# Editing a minibinder against an archaeal hydrocarbon binding protein

The target is a V4R-domain hydrocarbon binding protein from Syntrophoarchaeum.

Target sequence: MLELYGSGLLLKTLMDVVADVCGPKEANRIAYKAGEEIGARVTDKLLPETDPEKALRTLAEYVRPYLYIQVKRKKESGGVTEFEVSYPRCMIRTISRGAVPGPLCRAKAGWIESALMGMTGLQVKMETDRIQADKNICYGRIIFG

Starting binder: DDFDFDEFTESEIEEFEEIARKAKKIARTILKSYKKSGSDSKDEVFFLVFSLITILLRLFFRFL

Structure prediction before any mutation:
């Protein structure tokens, strides 16, 4: 837990410097690509799971110490499966002291998209719909297909 | 069941914040040096920062 806080703080600090020196768009792009690369290695730890809901719930349990992903609704249409999710606990929001969205949120998106694609073989897109920092919660969608 | 700063001692928090302050100073010095060196230095800065971010993300997502 302490090492997790320390590494998160260093990461946030580095990303703040990158945004200050290179601009926020570049910081976001770098963070997303880095998250994507790390998330692509999820099969080193988690078994393949072709069912989108089972894959998402498996990943949610695996990342629970860092990120609480609460699945609220599932919608299926035309080969596309969409999950409405909330994040009532998020270490990124915590180490950022509520200053979200930021580059680490882009790293989260890259990581989750790549991890779920690695587990299911499906294209995955993570969308953030609403951020309520004053209520310590974010809302989004995770879309398979 | 929530991530809470109260779980860390004051000494532990200060230790990590001191490390973060030192890392910030080093990162700013390196990035300013690359920015000063010219318009093409952005590719070198990108590679360095990408590598560091990737290492830190790997630690962040793998500590448990």
């Amino acid at each position: 837990m302490l090492e997790l806080y320390g590494s998160g703080l260093l990461l946030k600090t580095l990303m703040d410097v990158v945004a200050d020196v290179c601009g926020p768009k570049e910081a976001n792009r770098i963070a997303y690509k880095a998250g994507e690369e790390i998330g692509a290695r999820v099969t080193d730890k988690l078994l393949p799971e072709t069912d989108p809901e089972k894959a998402l719930r498996t990943l949610a349990e695996y990342v629970r110490p860092y990120l609480y992903i609460q699945v609220k609704r599932k919608k299926e249409s035309g080969g596309v499966t969409e999950f409405e999710v909330s994040y009532p606990r998020c270490m990124i929001r915590t180490i950022s002291r509520g200053a979200v969205p930021g580059p680490l949120c882009r790293a989260k998106a890259g990581w989750i998209e790549s991890a779920l694609m690695g587990m299911t073989g499906l294209q995955v897109k993570m969308e953030t719909d609403r951020i309520q920092a004053d209520k310590n919660i974010c809302y989004g969608r995770i879309i398979f297909g | 069941d929530d991530f809470d700063f109260d779980e860390f001692t004051e000494s532990e928090i200060e230790e990590f914040e001191e490390i973060a302050r030192k890392a910030k100073k080093i990162a700013r010095t390196i990035l300013k040096s690359y920015k000063k060196s010219g318009s093409d230095s952005k590719d070198e800065v990108f590679f360095l920062v990408f590598s560091l971010i990737t290492i830190l993300l790997r630690l962040f997502f793998r500590f448990l």

All structures and outcomes here are computed predictions, not measurements.

## 1. R28Y and F46Y

Problem: The starting binder has no reliable pose, so neither R28 (helix 1) nor F46 (helix 2) has known partners. Up, down or flat: predicted binding after R28Y and F46Y?

Solution: Flat. The variant also fails to settle on the target, and the starting design remains the incumbent.

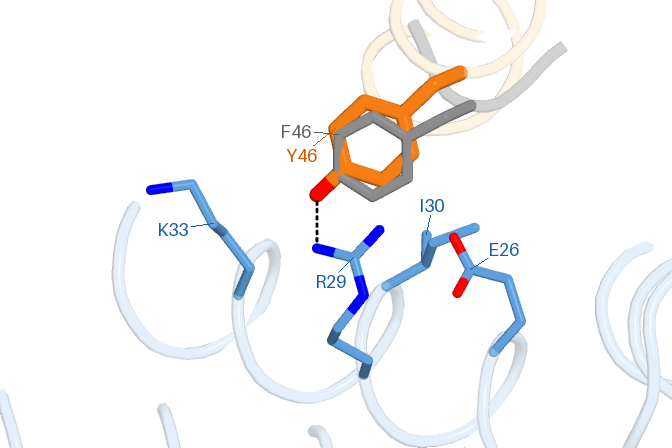
F46Y near target E26, R29, I30 and K33, with the old side chain gray, the new one orange and target residues blue. The close-ups each come from a single predicted structure, whose polar contacts are dashed; the text follows the consensus of the predictions, so the two can differ.

## 2. K42R and F60I

Problem: Binder K42 and F60, in helix 2, likewise lack dependable contacts. Should K42R and F60I go into the affinity-maturation round?

Solution: Yes; predicted binding rises, and both carry forward. A pose emerges, with R42 forming a salt bridge to target E26 and I60 nestling against target L4, S7, G8, L11 and I95. Charge pairing and a compact hydrophobe may both help.

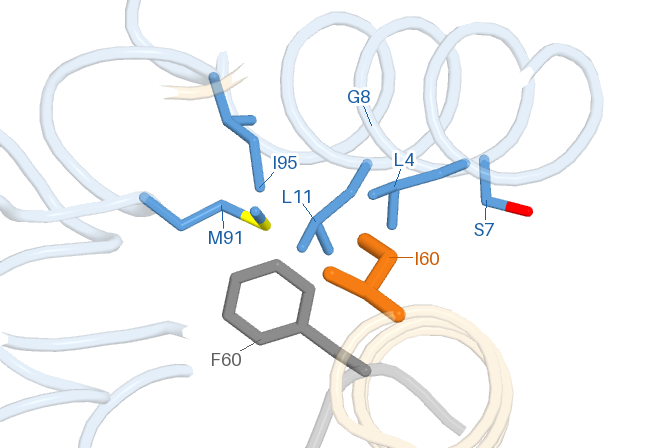
F60I beside target L4, S7, G8, L11, M91 and I95.

## 3. F8Y, F16V and F50K

Problem: Binder F8 touches target M1, L2 and Y5; F16 touches target L2, Y5 and G6; and F50 touches target K33, A34 and E37. F8Y, F16V and F50K: keep or toss?

Solution: Keep all three; modelled binding improves. Y8 and V16 retain target Y5. K50 preserves the packing and adds a salt bridge to target E37, plausibly suiting this charged patch better than a ring does.

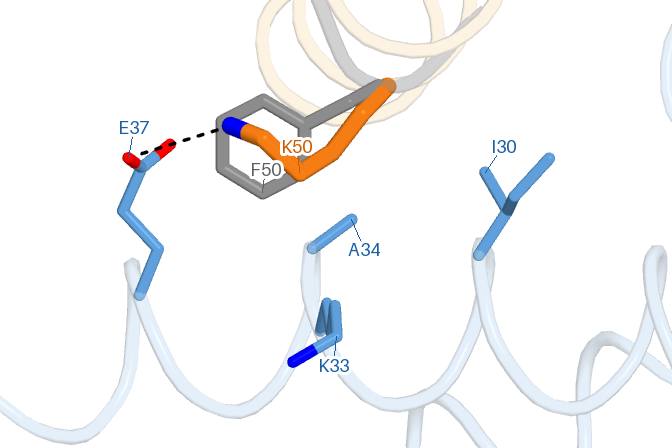
F50K beside target I30, K33, A34 and E37.

## 4. F5K

Problem: F5, in the binder's opening loop, rests on target Y5 and T94. Does F5K strengthen or weaken the predicted complex?

Solution: Strengthens it greatly, and the edit stays. K5 retains only target Y5, but binder D2 gains target L4 and a hydrogen bond to the M1 backbone, while binder F3 reaches target I95. Removing the ring may let the loop seat better.

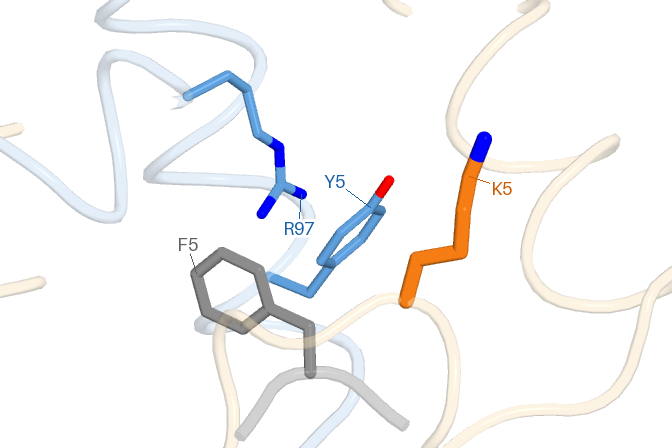
F5K near target Y5 and R97, with the old binder laid onto the new pose.

## 5. T54V, F61L and F63L

Problem: In helix 2, T54 hydrogen-bonds to target E37 and touches I38. Binder F61 meets target Y66, M91 and I92, while F63 meets target Y66 and bonds through its backbone to Y62. Would T54V, F61L and F63L tighten or loosen the modelled grip?

Solution: Tighten it, so all three join the incumbent. V54 lies against target A34, E37 and I38, L61 keeps target Y66, and L63 moves to target M1, E3 and L4. Smaller hydrophobes may fit the helix end better.

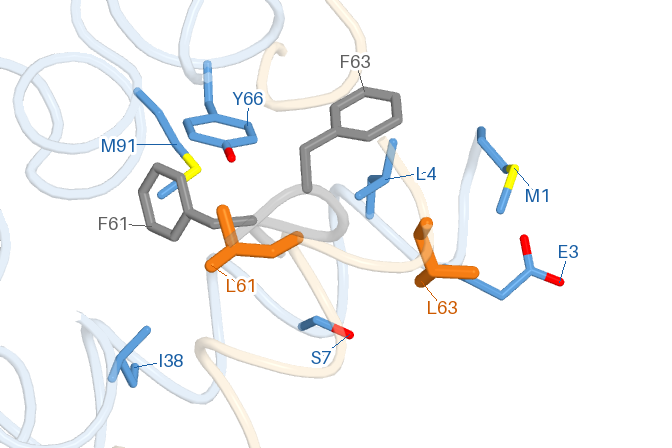
F63L and F61L near target M1, E3, L4, S7, I38, Y66 and M91, with the old binder laid onto the new pose.

## 6. F3W, E17F, K35R and L63N

Problem: Binder F3 sits among target L4, G8, M91, T94 and I95, and L63 against target M1, E3 and L4. Binder E17 and K35 hydrogen-bond to target Y5 and the V21 backbone, respectively. Up, down or flat: computed binding after F3W, E17F, K35R and L63N?

Solution: Down sharply; the incumbent stands. W3 and R35 preserve the old contacts, but F17 cannot make the hydrogen bond, and polar N63 leaves its patch for target Y62 and Y66. Either loss could matter.

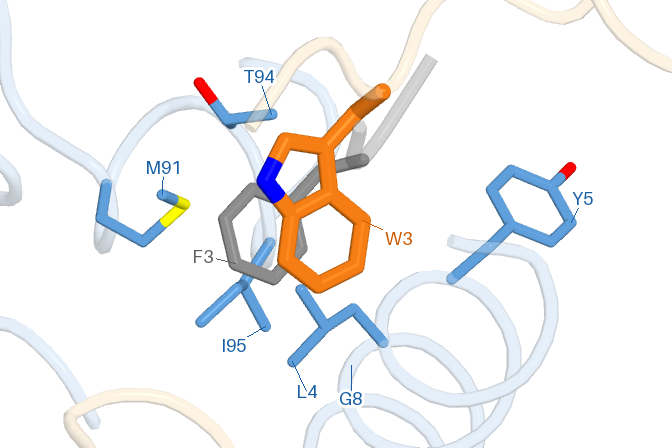
F3W among target L4, Y5, G8, M91, T94 and I95.

## 7. Y8V, E12K and L64M

Problem: Binder Y8 covers target M1, L2 and Y5 and hydrogen-bonds to the M1 backbone. Binder E12 touches target L2, and the terminal L64 touches target L4 and Y66. Should Y8V, E12K and L64M go into the next round?

Solution: No; they are predicted to undermine binding. K12 and M64 hold their partners, with M64 adding target M91. V8 makes no lasting contact, so its short reach is the likeliest cause.

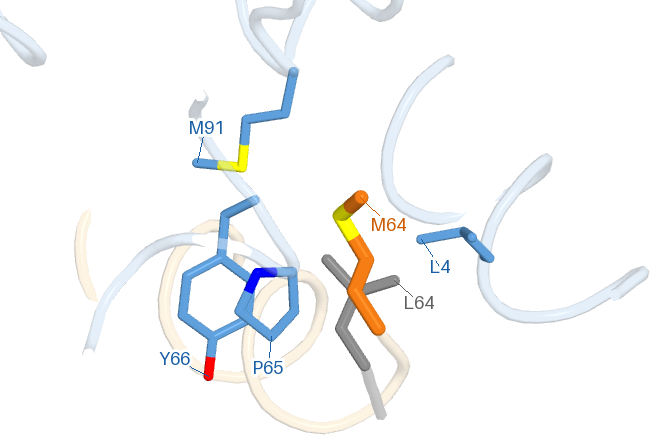
L64M beside target L4, P65, Y66 and M91.

## 8. R58K

Problem: R58, in helix 2, leans on target I38 near the like-charged R41. R58K: keep or toss?

Solution: Either; predicted binding barely moves, and R58 stays. Lysine also touches target I38, suggesting that either long side chain serves.

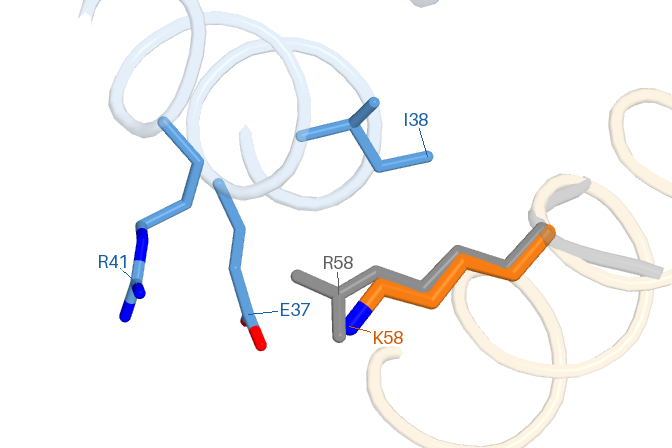
R58K beside target E37, I38 and R41.

## 9. E17Y

Problem: E17, in helix 1, hydrogen-bonds to target Y5 and touches L9. Does E17Y strengthen or weaken the modelled complex?

Solution: Weakens it, so E17 stays. Y17 keeps target L9 but bonds to R97 instead of Y5. Both aromatics tried here lose the Y5 bond, which suggests that glutamate's carboxylate matters.

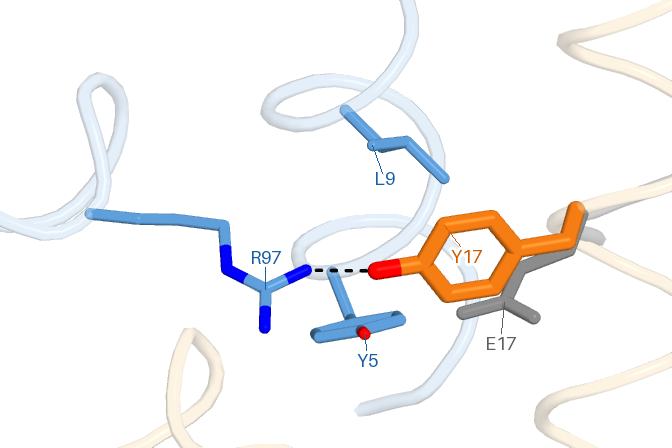
E17Y beside target Y5, L9 and R97.

## 10. D2P, E10P, I13V and I53V

Problem: Binder D2 contacts target M1 and L4, while E10 has no stable partner. Binder I13 touches target Y5, and I53 touches target L11, M15 and A34. Would D2P, E10P, I13V and I53V tighten or loosen the predicted grip?

Solution: Tighten it; all four carry forward. P2 keeps target L4 and gains a backbone-to-backbone hydrogen bond with Y5. P10 makes no lasting contact, V13 keeps target Y5, and V53 keeps target A34. The prolines may stiffen the opening loop and the start of helix 1, though no edit is tested alone.

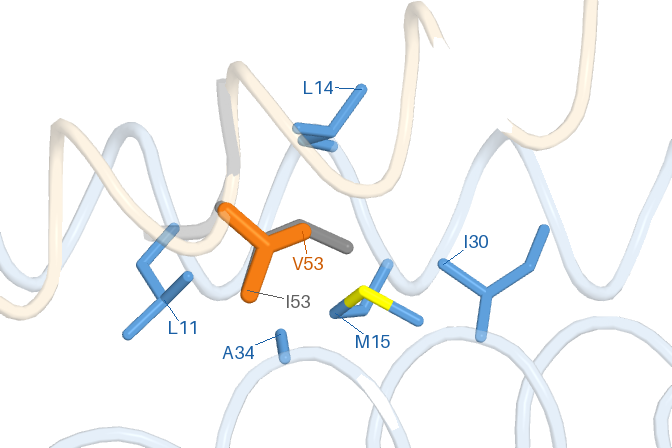
I53V near target L11, L14, M15, I30 and A34.

## 11. D4S

Problem: Binder D4, in the opening loop, only grazes target Y5 and T94. Up, down or flat: predicted binding after D4S?

Solution: Flat, and D4 stays. Serine brushes the same residues, so this position probably contributes little.

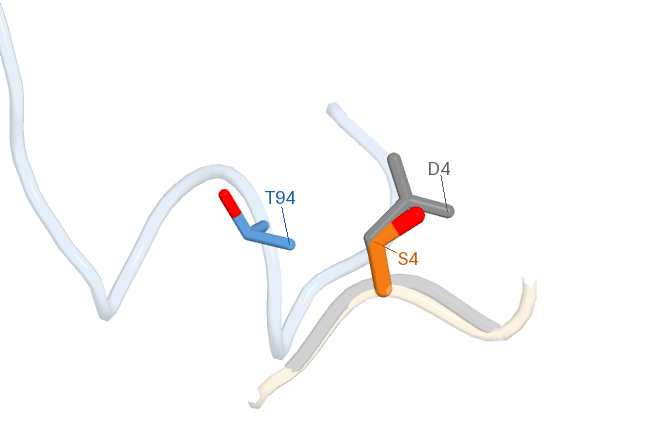
D4S near target T94.

## 12. E44K and L48F

Problem: Neither E44 nor L48, in the binder's helix 2, consistently touches the target. Should E44K and L48F go into the next round?

Solution: Yes; computed binding improves, and both enter the incumbent. The new residues also stay clear of the target. Elsewhere, binder R42 regains its salt bridge to target E26 and I60 regains target L4, but the contacts do not reveal how the edits help.

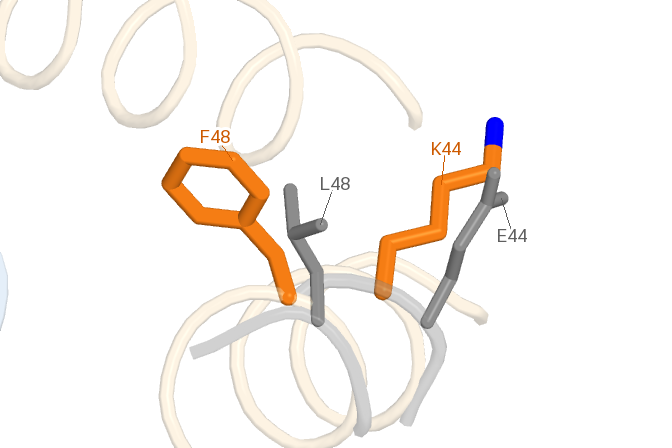
E44K and L48F, with no target residue close enough to draw.

## 13. P2L and V49K

Problem: Binder P2 contacts target L4 and Y5, while V49, in helix 2, rests on target V18 and I30. P2L and V49K: keep or toss?

Solution: Toss; predicted binding worsens drastically. The variant has no trustworthy pose. Forcing a charge into a hydrophobic patch could be responsible, as could loosening the loop.

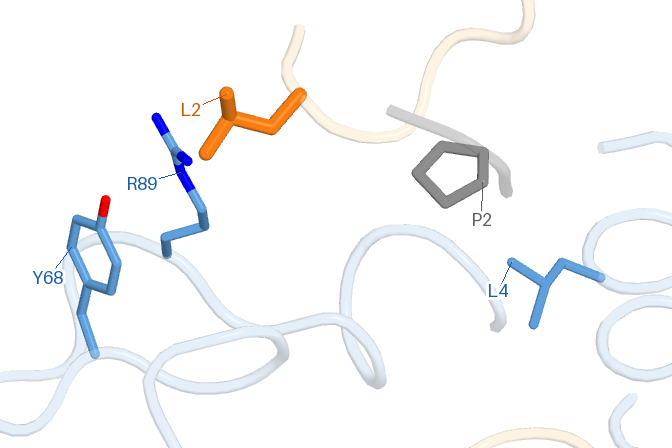
P2L near target L4, Y68 and R89, with the variant laid onto the earlier pose.

## 14. R42Y

Problem: Binder R42 forms a salt bridge with target E26, close to the positive R29. Does R42Y strengthen or weaken the computed complex?

Solution: Weakens it, so R42 stays. Y42 hydrogen-bonds to both target residues, but these neutral bonds apparently cannot replace the charge pair.

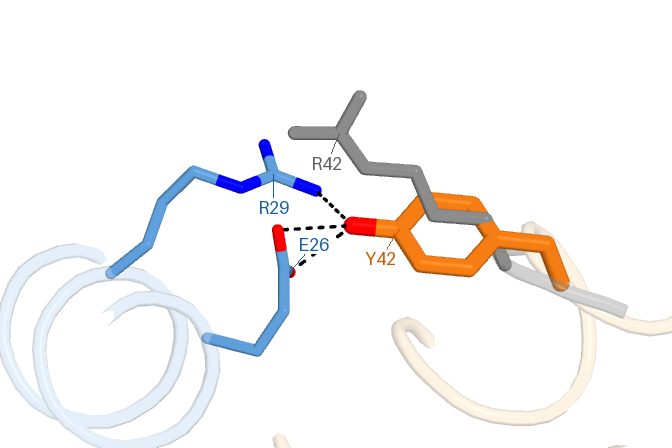
R42Y beside target E26 and R29.

## 15. E12S, A23G, K35Y and L59Y

Problem: Binder E12 touches target L2, and K35 hydrogen-bonds to the target's V21 backbone. Binder A23 and L59 just brush target L10 and S7, respectively. Would E12S, A23G, K35Y and L59Y tighten or loosen the modelled grip?

Solution: Loosen it considerably; none is kept. Y59 gains a hydrogen bond to target E3, but S12 hardly reaches target L2, G23 loses contact, and Y35 trades its bond for packing on target C22. Glycine may also destabilize helix 1.

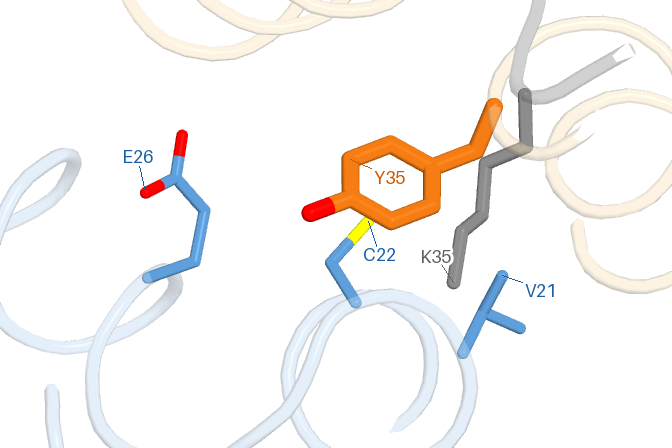
K35Y beside target V21, C22 and E26.

## 16. K24D, R28E and K50E

Problem: Binder K24 lies across target T13 and V17, while R28 and K50 form salt bridges with target D20 and E37, respectively. Up, down or flat: predicted binding after K24D, R28E and K50E?

Solution: Down steeply; the incumbent stands. D24 adds a hydrogen bond to target T13, but both salt bridges vanish, and E50 faces the like-charged target E37. Mismatched charge is the probable cause.

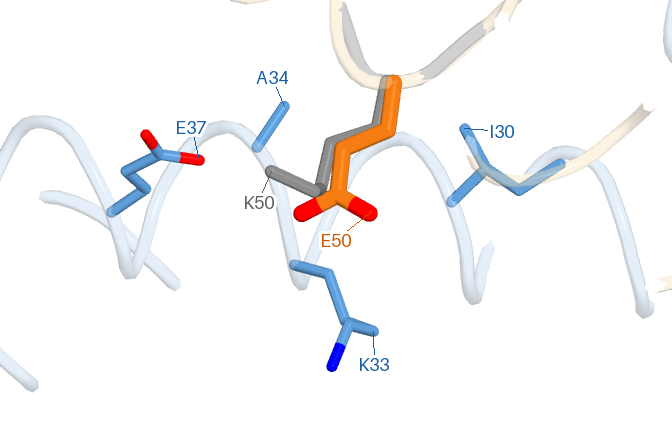
K50E beside target I30, K33, A34 and E37.

## What this target wants

The best design is variant 12, which has a confident pose and is predicted to bind far better than the start.

Final binder: DPFDKDEYTPSEVEEVEEIARKAKKIARTILKSYKKSGSDSRDKVFFFVKSLVVILLRLILRLL

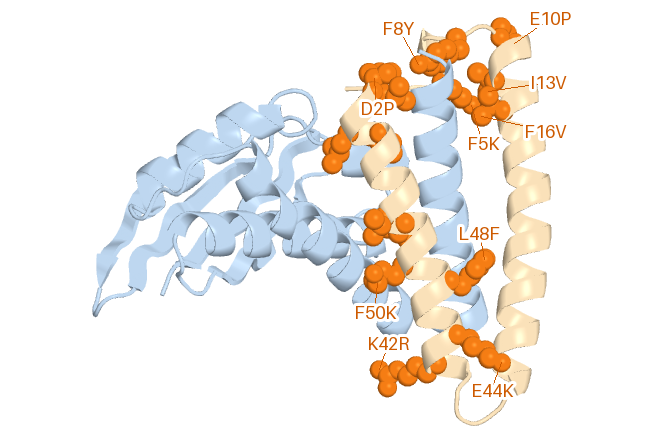
The final complex, with the target pale blue, the binder pale orange and side chains that differ from the start as orange spheres.

The predictions favor an aliphatic face on helix 2. Binder V49, V53, L56, L57 and I60 cover a target surface that includes L4, L11, V18, I30 and I38, while binder L61, L63 and L64 extend the packing around target L4 and Y66.

Around the target's N-terminus, they favor a loop with P2, an aromatic F3 against target M91 and I95, lysine rather than phenylalanine at 5, and a large ring at 8. Binder E17 supplies a hydrogen bond to target Y5.

Along the edges, they favor positive side chains: binder R28, R42 and K50 pair with target D20, E26 and E37, and binder K35 bonds to the target's V21 backbone. Positions 4 and 58 tolerate the modest swaps tried.

The clearest things to avoid are tyrosines at binder positions 17 and 42. Variants with several edits also caution, less conclusively, against acids at 28 and 50, a charge at 49, a small residue at 8 and a polar one at 63.